Student: The target is a DUF3006 domain-containing protein, with this sequence: MVSDGTYTAVVDRFEGELAVLLLEADGETVDELVLDGEELPEAGRHVDAVLTVTLVDGETQEFAYEVDQTETRSERAQRRFDSLSQRLPTDEDGSDST

The starting nanobody, numbered sequentially, is: QVQLQESGGGLVQAGGSLRLSCAVSGIIVSSYKMYWYRQAPGKQRELVAIIFRNGKALYADSAKGRFTISRDNTKNTVYLQMDNLKPEDTAVYYCNAHRIFQGYWGQGTQVTVSS

Predicted complex (target, then binder):
């Protein structure tokens, strides 16, 4: 079942020196990785960082910080939040309109 | 069949020590990241310690300086030495073996620390 290859991982949280990453395949979280936070590239040592991870024999071999994907996901999340905020608050119900 | 069996839990007074053992069969412990987790009543399960395949050990902040994870490859067993125990350490302690897309859990051992 474990395939060698390149996968996307997102930093979920830190637990002391430990980093917890969520491994993604096809846009879905498929596993959780716990590793020494110092193994991450310095630029990717923050919550919500997106990284590419290379797996060989079920073992992580290297990480690459994905600055563009990190920014894209952050911008997408901000747009979603802004859209929801614009829908609040409303007094449109109770009006006798057509 | 993979089995992880925790033992060594029990009742201990604050300031005391316990050594937990996780006896493993069906897999080789040095081929997996080996974890200790704990779960207190009404709380989420939390990570305590990890020993990596290369033998490096790391700890959550709650465990640093008091707990030591170790591994004996000849006995296929992982240990958690717990010193200077506090009532806050009261929980069920679980052993976990994990590799990407493959993980195994023990059934847990109760640790109760009285004041």
């Amino acid at each position: 079942m474990v395939s060698d290859g390149t996968y996307t991982a997102v930093v979920d949280r830190f637990e002391g020196e430990l980093a917890v990453l969520l491994l993604e395949a096809d846009g879905e979280t498929v596993d959780e990785l716990v590793l020494d936070g110092e193994e991450l590239p310095e630029a990717g040592r923050h919550v919500d960082a997106v990284l590419t991870v290379t797996l060989v024999d079920g073992e992580t071999q290297e990480f690459a910080y994905e600055v563009d994907q990190t920014e894209t996901r952050s911008e997408r999340a901000q747009r979603r939040f802004d859209s929801l905020s614009q829908r609040l608050p409303t007094d449109e119900d109770g009006s006798d309109s057509t | 069949q993979v089995q992880l069996q925790e033992s060594g839990g029990g009742l201990v007074q604050a300031g005391g020590s316990l050594r937990l053992s996780c006896a493993v069969s069906g897999i080789i412990v040095s081929s997996y990241k080996m974890y200790w987790y704990r779960q207190a009543p009404g709380k989420q399960r939390e990570l305590v310690a990890i020993i990596f395949r290369n033998g490096k050990a790391l700890y959550a902040d709650s465990a640093k300086g008091r707990f030591t994870i170790s591994r004996d490859n000849t006995k296929n067993t992982v240990y958690l030495q717990m010193d200077n125990l506090k009532p806050e350490d009261t929980a069920v302690y679980y052993c976990n073996a994990h590799r990407i897309f493959q993980g195994y859990w023990g059934q847990g051992t109760q640790v109760t620390v009285s004041s």

Tutor: Every structure and binding effect we discuss is computed, and none is measured.

Student: What does L58G+Y59I do in the binder's CDR2?

Tutor: The starting design has no reliable pose, so neither Leu58 nor Tyr59 has contacts we can assign. Predicted affinity is essentially unchanged. The variant has no dependable placement either, and the parent sequence stays.

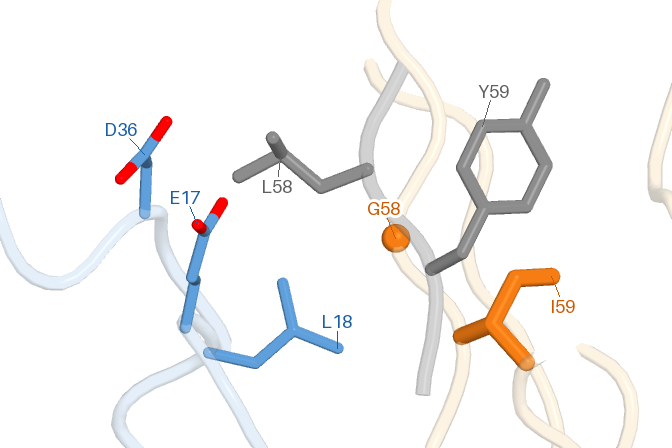
L58G+Y59I near target Glu17, Leu18 and Asp36, with old side chains gray, new ones orange and target residues blue. In every panel, a dashed line is a polar contact in that particular model; the text goes by what most predictions agree on, which may be fewer bonds.

Student: What about F52W, also in CDR2?

Tutor: The partners of binder Phe52 are likewise unknown. This design underperforms in silico. With the pose still uncertain, no contact can explain why.

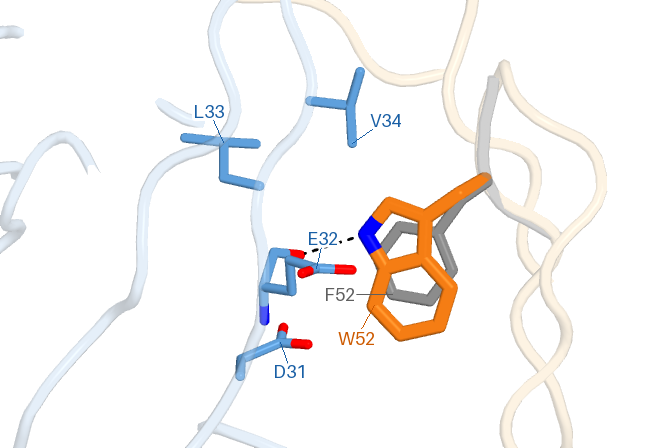
F52W with target Asp31, Glu32, Leu33 and Val34, the old binder laid onto the new pose.

Student: And L58G+I100P, which reaches into CDR3?

Tutor: Neither Leu58 nor Ile100 has an established contact. Predicted affinity is much higher, and this becomes the parent sequence. A credible pose emerges, with binder Pro100 against target Leu33, Leu55 and Gly58, while the binder's own Gly58 grazes target Leu18. Proline may both stiffen the loop and fit that nonpolar patch. L58G brought no gain alongside Y59I, which hints at the proline, but neither substitution is tested alone.

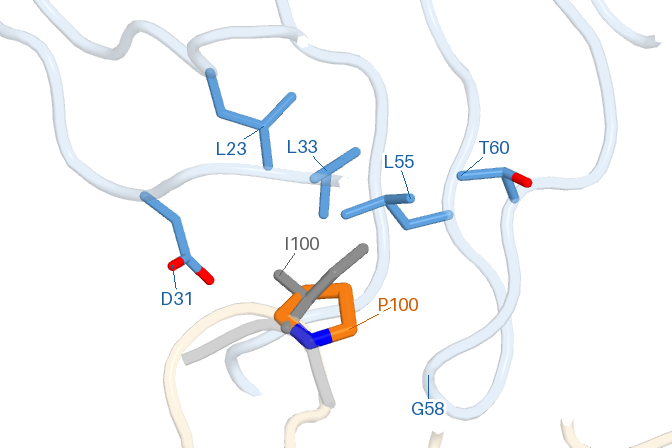
I100P among target Leu23, Asp31, Leu33, Leu55, Gly58 and Thr60.

Student: How does F52W fare on this parent sequence?

Tutor: Binder Phe52 rests on target Leu18 and Leu35. With tryptophan, predicted affinity is lower. Trp52 keeps both partners and reaches target Asp36, while binder Phe101 loses target Ser3. The larger ring may nudge the binder out of position.

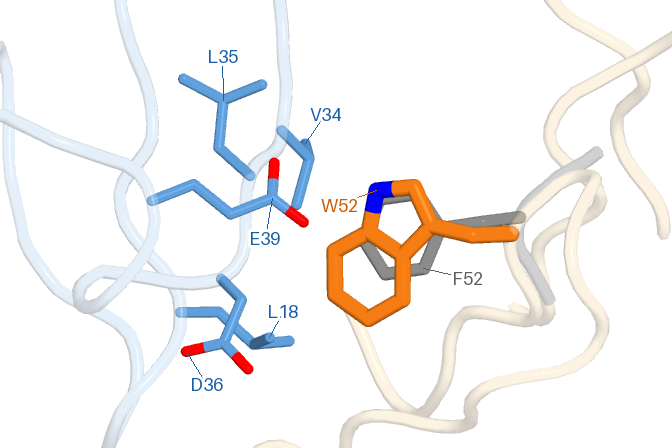
F52W beside target Leu18, Val34, Leu35, Asp36 and Glu39.

Student: What happens with F101M in CDR3?

Tutor: Binder Phe101 lies against target Ser3, Tyr7, Leu23, Val30 and Asp31, with a backbone hydrogen bond to Asp31. Methionine outperforms it in silico and is carried forward. Met101 keeps that bond and the packing with Leu23, Val30 and Asp31, trading Ser3 and Tyr7 for target Val2 in this model. A flexible nonpolar chain probably conforms to the patch better than a rigid ring.

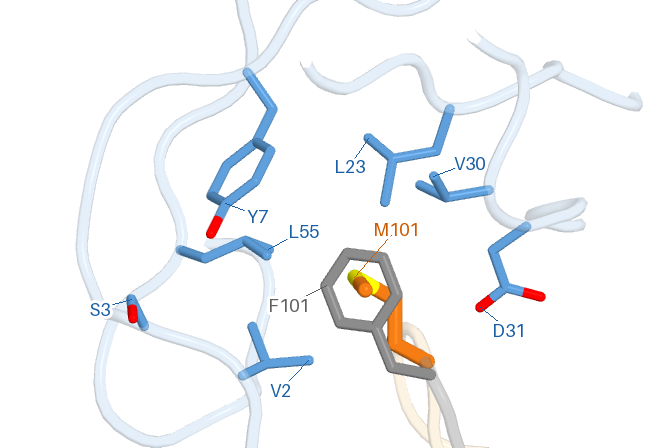
F101M among target Val2, Ser3, Tyr7, Leu23, Val30, Asp31 and Leu55.

Student: What does F52R+R53G do to CDR2?

Tutor: Binder Phe52 now contacts target Leu18, Leu35 and Asp36, and binder Arg53 forms a salt bridge with target Glu59. Predicted affinity is far lower, and the model can no longer place the binder reliably. The pair puts a charge against two leucines and removes a salt bridge, so either could be responsible.

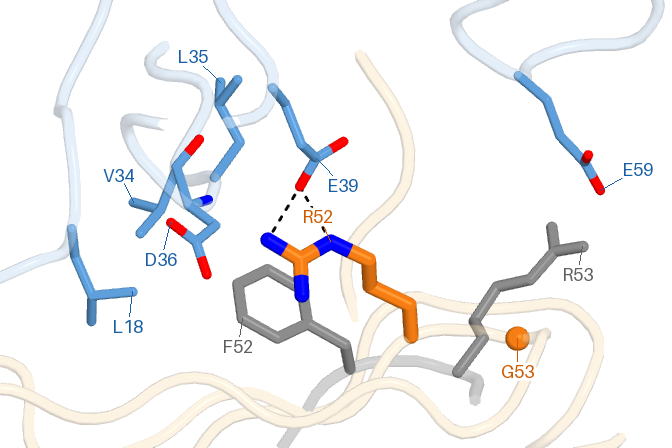
F52R+R53G with target Leu18, Val34, Leu35, Asp36, Glu39 and Glu59.

Student: And F52W with Met101 in place?

Tutor: It replaces the same phenylalanine, on target Leu18, Leu35 and Asp36. The design underperforms by a wide margin in silico. Trp52 touches the same residues, so the contacts don't explain the drop, though its bulk may fit poorly.

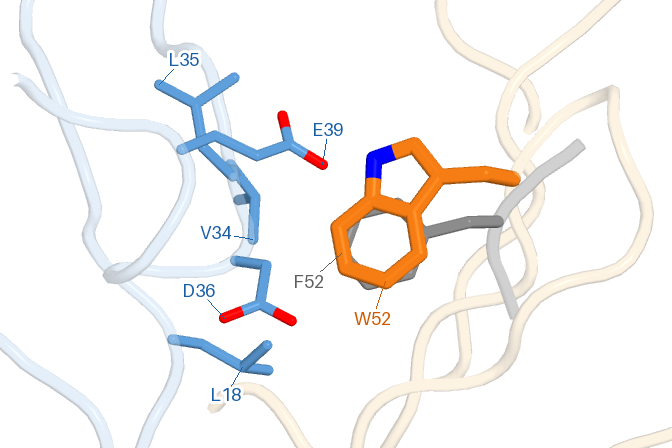
F52W next to target Leu18, Val34, Leu35, Asp36 and Glu39.

Student: How about H98K in CDR3?

Tutor: Binder His98 makes a hydrogen bond to target Asp31. Lysine gives lower predicted affinity, even though it forms a salt bridge with that aspartate. Perhaps histidine's compact ring fits the spot better, while the longer lysine pays more to shed water and hold still.

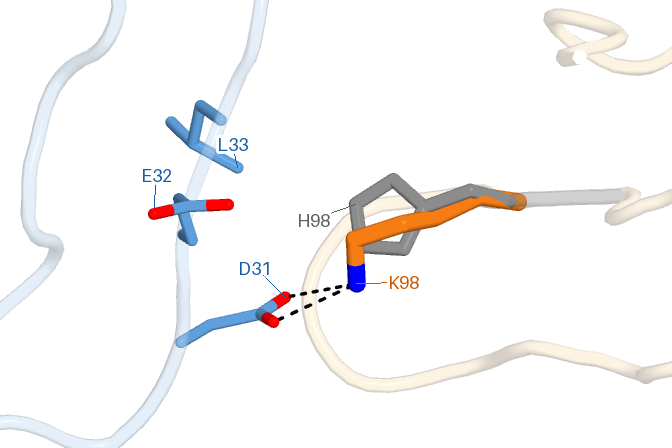
H98K with target Asp31, Glu32 and Leu33.

Student: What comes of R53K+H98N?

Tutor: Binder Arg53 pairs with target Glu59, and binder His98 bonds to target Asp31. In silico, the design underperforms heavily. Lys53 keeps the salt bridge and lies along Glu59, but Asn98 gives up Asp31 and only brushes target Gly58. Binder Arg99 takes over Asp31 and bonds to the backbone of target Gly58. Meanwhile, binder Pro100 loses target Leu33 and Leu55, and binder Met101 loses target Val2. The new polar contacts seem a poor exchange for that packing. I suspect H98N, although it isn't isolated.

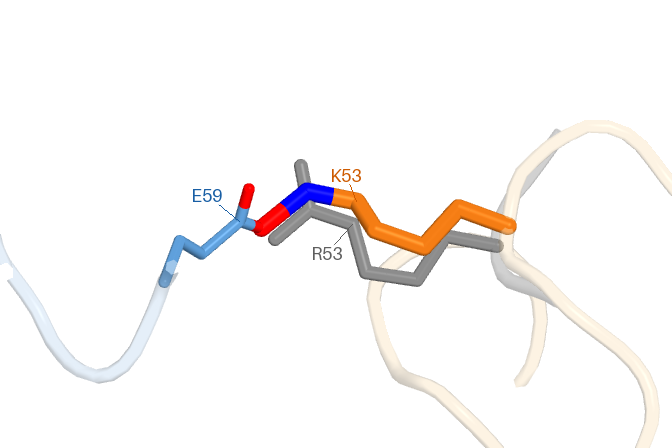
R53K with target Glu59.

Student: What is the effect of P100K?

Tutor: Binder Pro100 sits against target Leu33, Leu55 and Gly58. Predicted affinity is much lower with lysine, and no reliable pose remains. This single substitution shows that the position matters in the model. A long, charged chain probably suits the leucines poorly, and the loop also loses proline's rigidity.

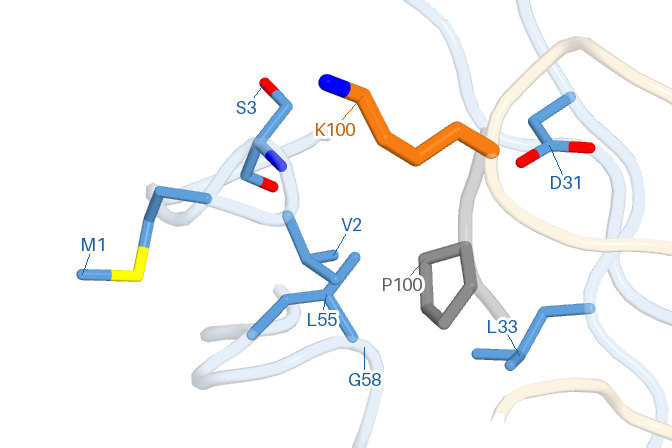
P100K near target Met1, Val2, Ser3, Asp31, Leu33, Leu55 and Gly58.

Student: And R99H+M101K, on either side of that proline?

Tutor: Binder Arg99 only skims target Asp31, Gly58 and Glu59. Binder Met101 contacts target Val2, Leu23, Val30 and Asp31, with its backbone bond to Asp31. This design greatly underperforms in silico, and its placement becomes uncertain. Lysine's charge in a largely nonpolar patch is a plausible cause, but losing the arginine near two acidic residues may contribute.

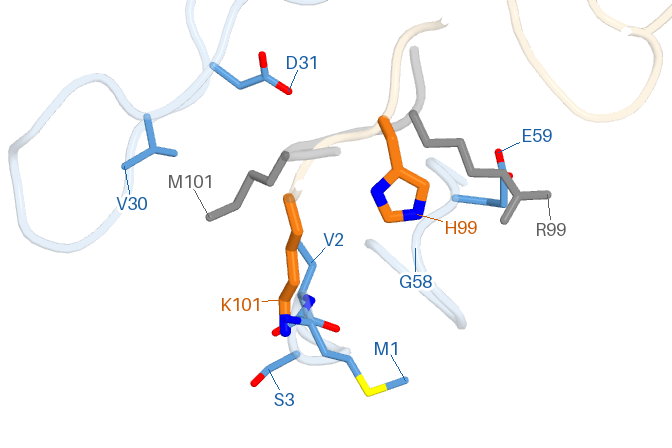
R99H+M101K laid onto the earlier design's pose, with target Val2, Val30, Asp31, Gly58 and Glu59.

Student: What about I50V+R99G?

Tutor: Binder Ile50, in CDR2, rests on target Leu18 and Val34, and Arg99 has those same light contacts. Predicted affinity is sharply lower, and the pose shifts. Val50 keeps only Leu18, while Gly99 has no lasting partner. Binder Phe52 loses target Asp36, and binder Pro100 leaves target Leu33 and Leu55 for Glu32. Binder Met101 picks up target Thr29, and binder Arg53 bonds to the backbone of target Asp57. Shorter side chains and a looser CDR3 may together let the binder slide.

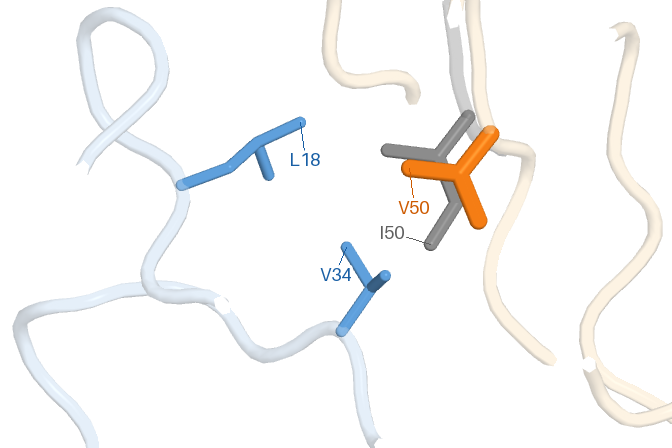
I50V with target Leu18 and Val34.

Student: How does R53K+A57P fare in CDR2?

Tutor: Binder Arg53 has its salt bridge to target Glu59, while binder Ala57 makes no consistent contact. Predicted affinity is higher, so both substitutions enter the parent sequence. Lys53 retains the bridge and Pro57 has no regular partner, leaving the gain unexplained by contacts. Proline might steady the loop, but we can't divide the credit. Since lysine is tolerated here, H98N looks more likely to have caused the earlier loss.

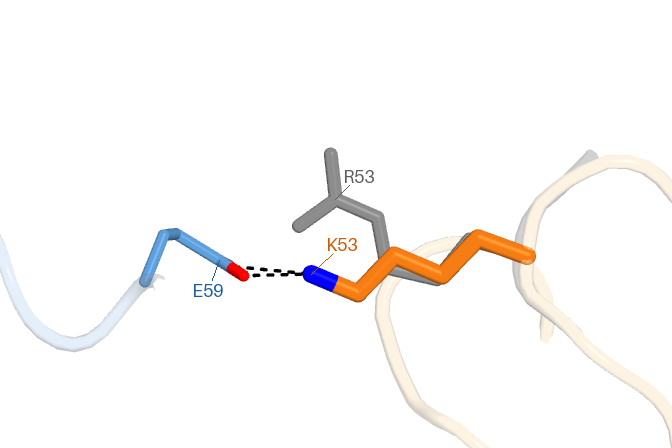
R53K beside target Glu59.

Student: What does F52W do in this version of CDR2?

Tutor: Binder Phe52 still contacts target Leu18, Leu35 and Asp36. The result is a far lower predicted affinity. Trp52 keeps those partners, but binder Met101 loses its packing against target Asp31. Extra bulk in CDR2 may disturb how CDR3 sits.

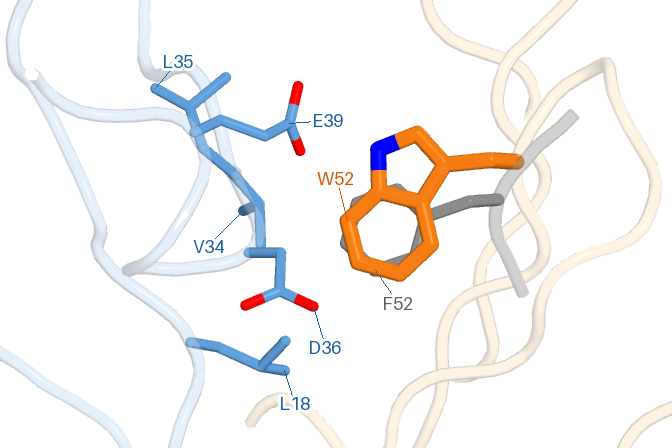
F52W among target Leu18, Val34, Leu35, Asp36 and Glu39.

Student: And S31I+F52W, which includes CDR1?

Tutor: Binder Ser31 just grazes target Glu59, and Phe52 has its usual partners. The pair underperforms markedly in silico. Ile31 also just grazes Glu59, and Trp52 keeps the phenylalanine's contacts. Elsewhere, binder Leu47 gains target Leu18, binder Lys53 lies against Glu59, and binder Arg99 bonds to the backbone of target Asp57. F52W alone already causes a large predicted loss, and these additions don't rescue it.

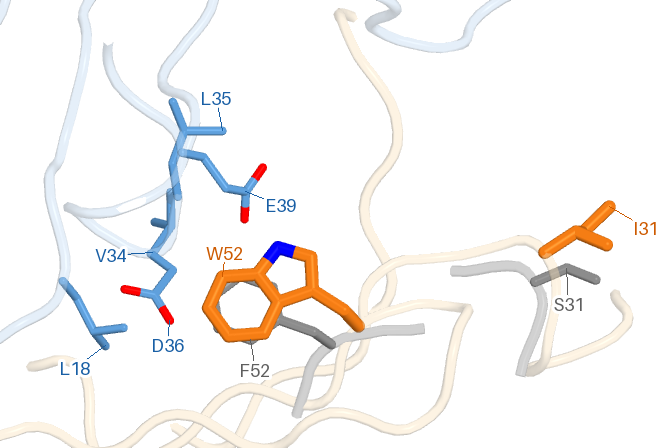
F52W, from S31I+F52W, with target Leu18, Val34, Leu35, Asp36 and Glu39.

Student: What happens with G58Q+Y59V?

Tutor: Binder Gly58 lightly touches target Leu18, and binder Tyr59 brushes target Glu15 and Leu18. Predicted affinity ends up much lower. Gln58 now presses against Leu18, Val59 has no persistent contact, and the binder's framework residue Leu47 loses target Val34. Glutamine may crowd a space that glycine leaves open, though the tyrosine's removal could also matter.

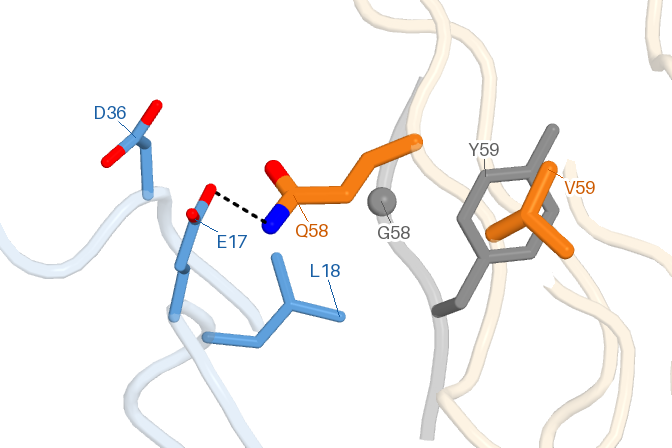
G58Q+Y59V near target Glu17, Leu18 and Asp36.

Student: What about F52Y?

Tutor: The binder's Phe52 ring lies on target Leu18, Leu35 and Asp36. Tyrosine strongly underperforms in silico, leaving no trustworthy pose. It adds only a hydroxyl, which may lack room or a hydrogen-bond partner. Together with tryptophan, this suggests a site sensitive to extra size or polarity.

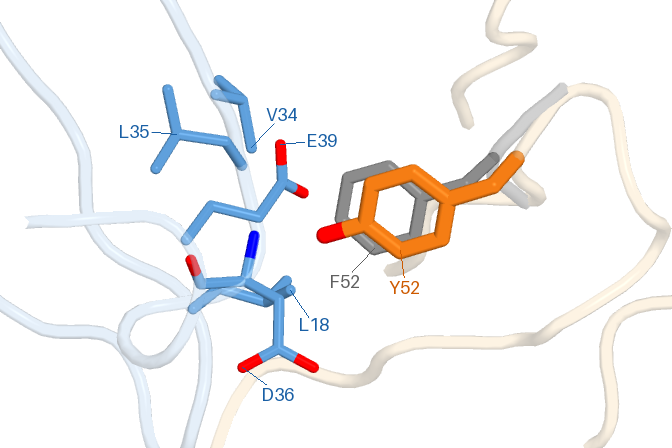
F52Y with target Leu18, Val34, Leu35, Asp36 and Glu39.

Student: And F52W+Y59P?

Tutor: Binder Phe52 has those same partners, and binder Tyr59 skims target Glu15 and Leu18. Predicted affinity is lower, so the parent sequence stays. Trp52 keeps the contacts, and Pro59 settles against target Glu17 and Leu18. However, binder Leu47 loses target Val34, binder Ile50 loses Leu18, and binder Lys56 loses its salt bridge to Asp36. The drop is smaller than with F52W alone, so proline may partly offset the tryptophan.

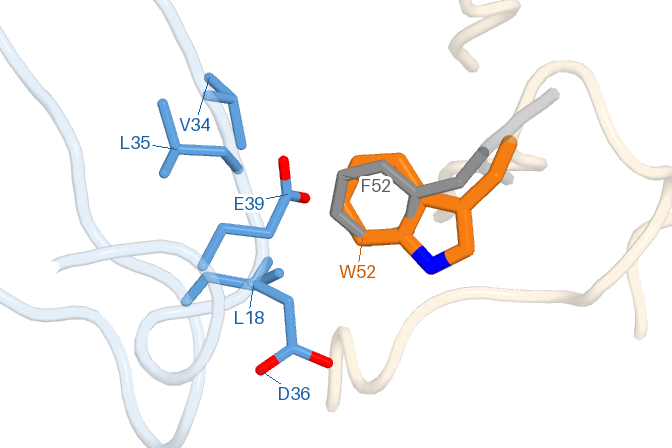
F52W, from F52W+Y59P, beside target Leu18, Val34, Leu35, Asp36 and Glu39.

Student: Which design comes out best overall?

Tutor: The one carrying R53K+A57P+L58G+I100P+F101M. Its predicted affinity is far higher than the starting design's, although the modelled interface is only moderately certain. Its sequence is: QVQLQESGGGLVQAGGSLRLSCAVSGIIVSSYKMYWYRQAPGKQRELVAIIFKNGKPGYADSAKGRFTISRDNTKNTVYLQMDNLKPEDTAVYYCNAHRPMQGYWGQGTQVTVSS

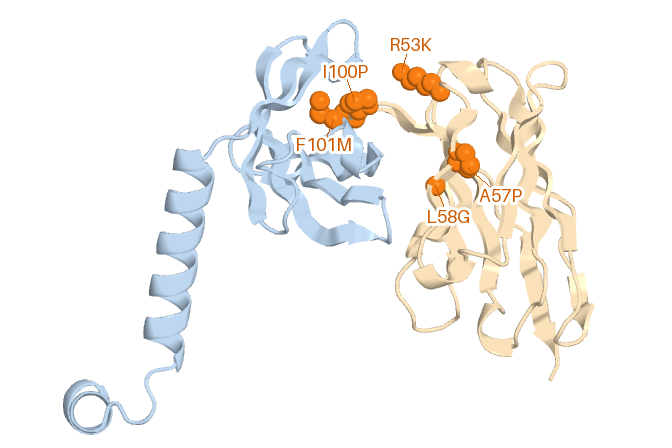
The final complex, with the target pale blue, the binder pale orange and side chains that differ from the start as orange spheres.

Student: So what does this target want from a binder?

Tutor: The predictions favor nonpolar packing on two patches. On one, binder Pro100 covers target Leu33 and Leu55, while flexible Met101 contacts target Val2, Tyr7, Leu23, Val30 and Asp31 and makes a backbone bond to Asp31. On the other, binder Phe52 covers target Leu18 and Leu35, supported by binder Ile50 on Leu18 and Val34. Binder Tyr35 and Leu47 also rest on Val34, whose backbone takes a hydrogen bond from binder Lys33.

Around these patches, the predictions favor partners for the target's acidic residues: binder His98 for Asp31, Lys53 and Arg99 for Glu59, and Lys56 for Asp36. The binder's Pro57 and Gly58 may help through loop shape, but each arrives with another substitution.

They disfavor tryptophan or tyrosine at binder position 52 and lysine at 98 or 100. Charge at 52 or 101, shorter side chains at 50 and 99, and glutamine at 58 also look unfavorable, though only in paired substitutions. Above all, they favor preserving the nonpolar fit, since added contacts repeatedly fail to make up for disturbing it.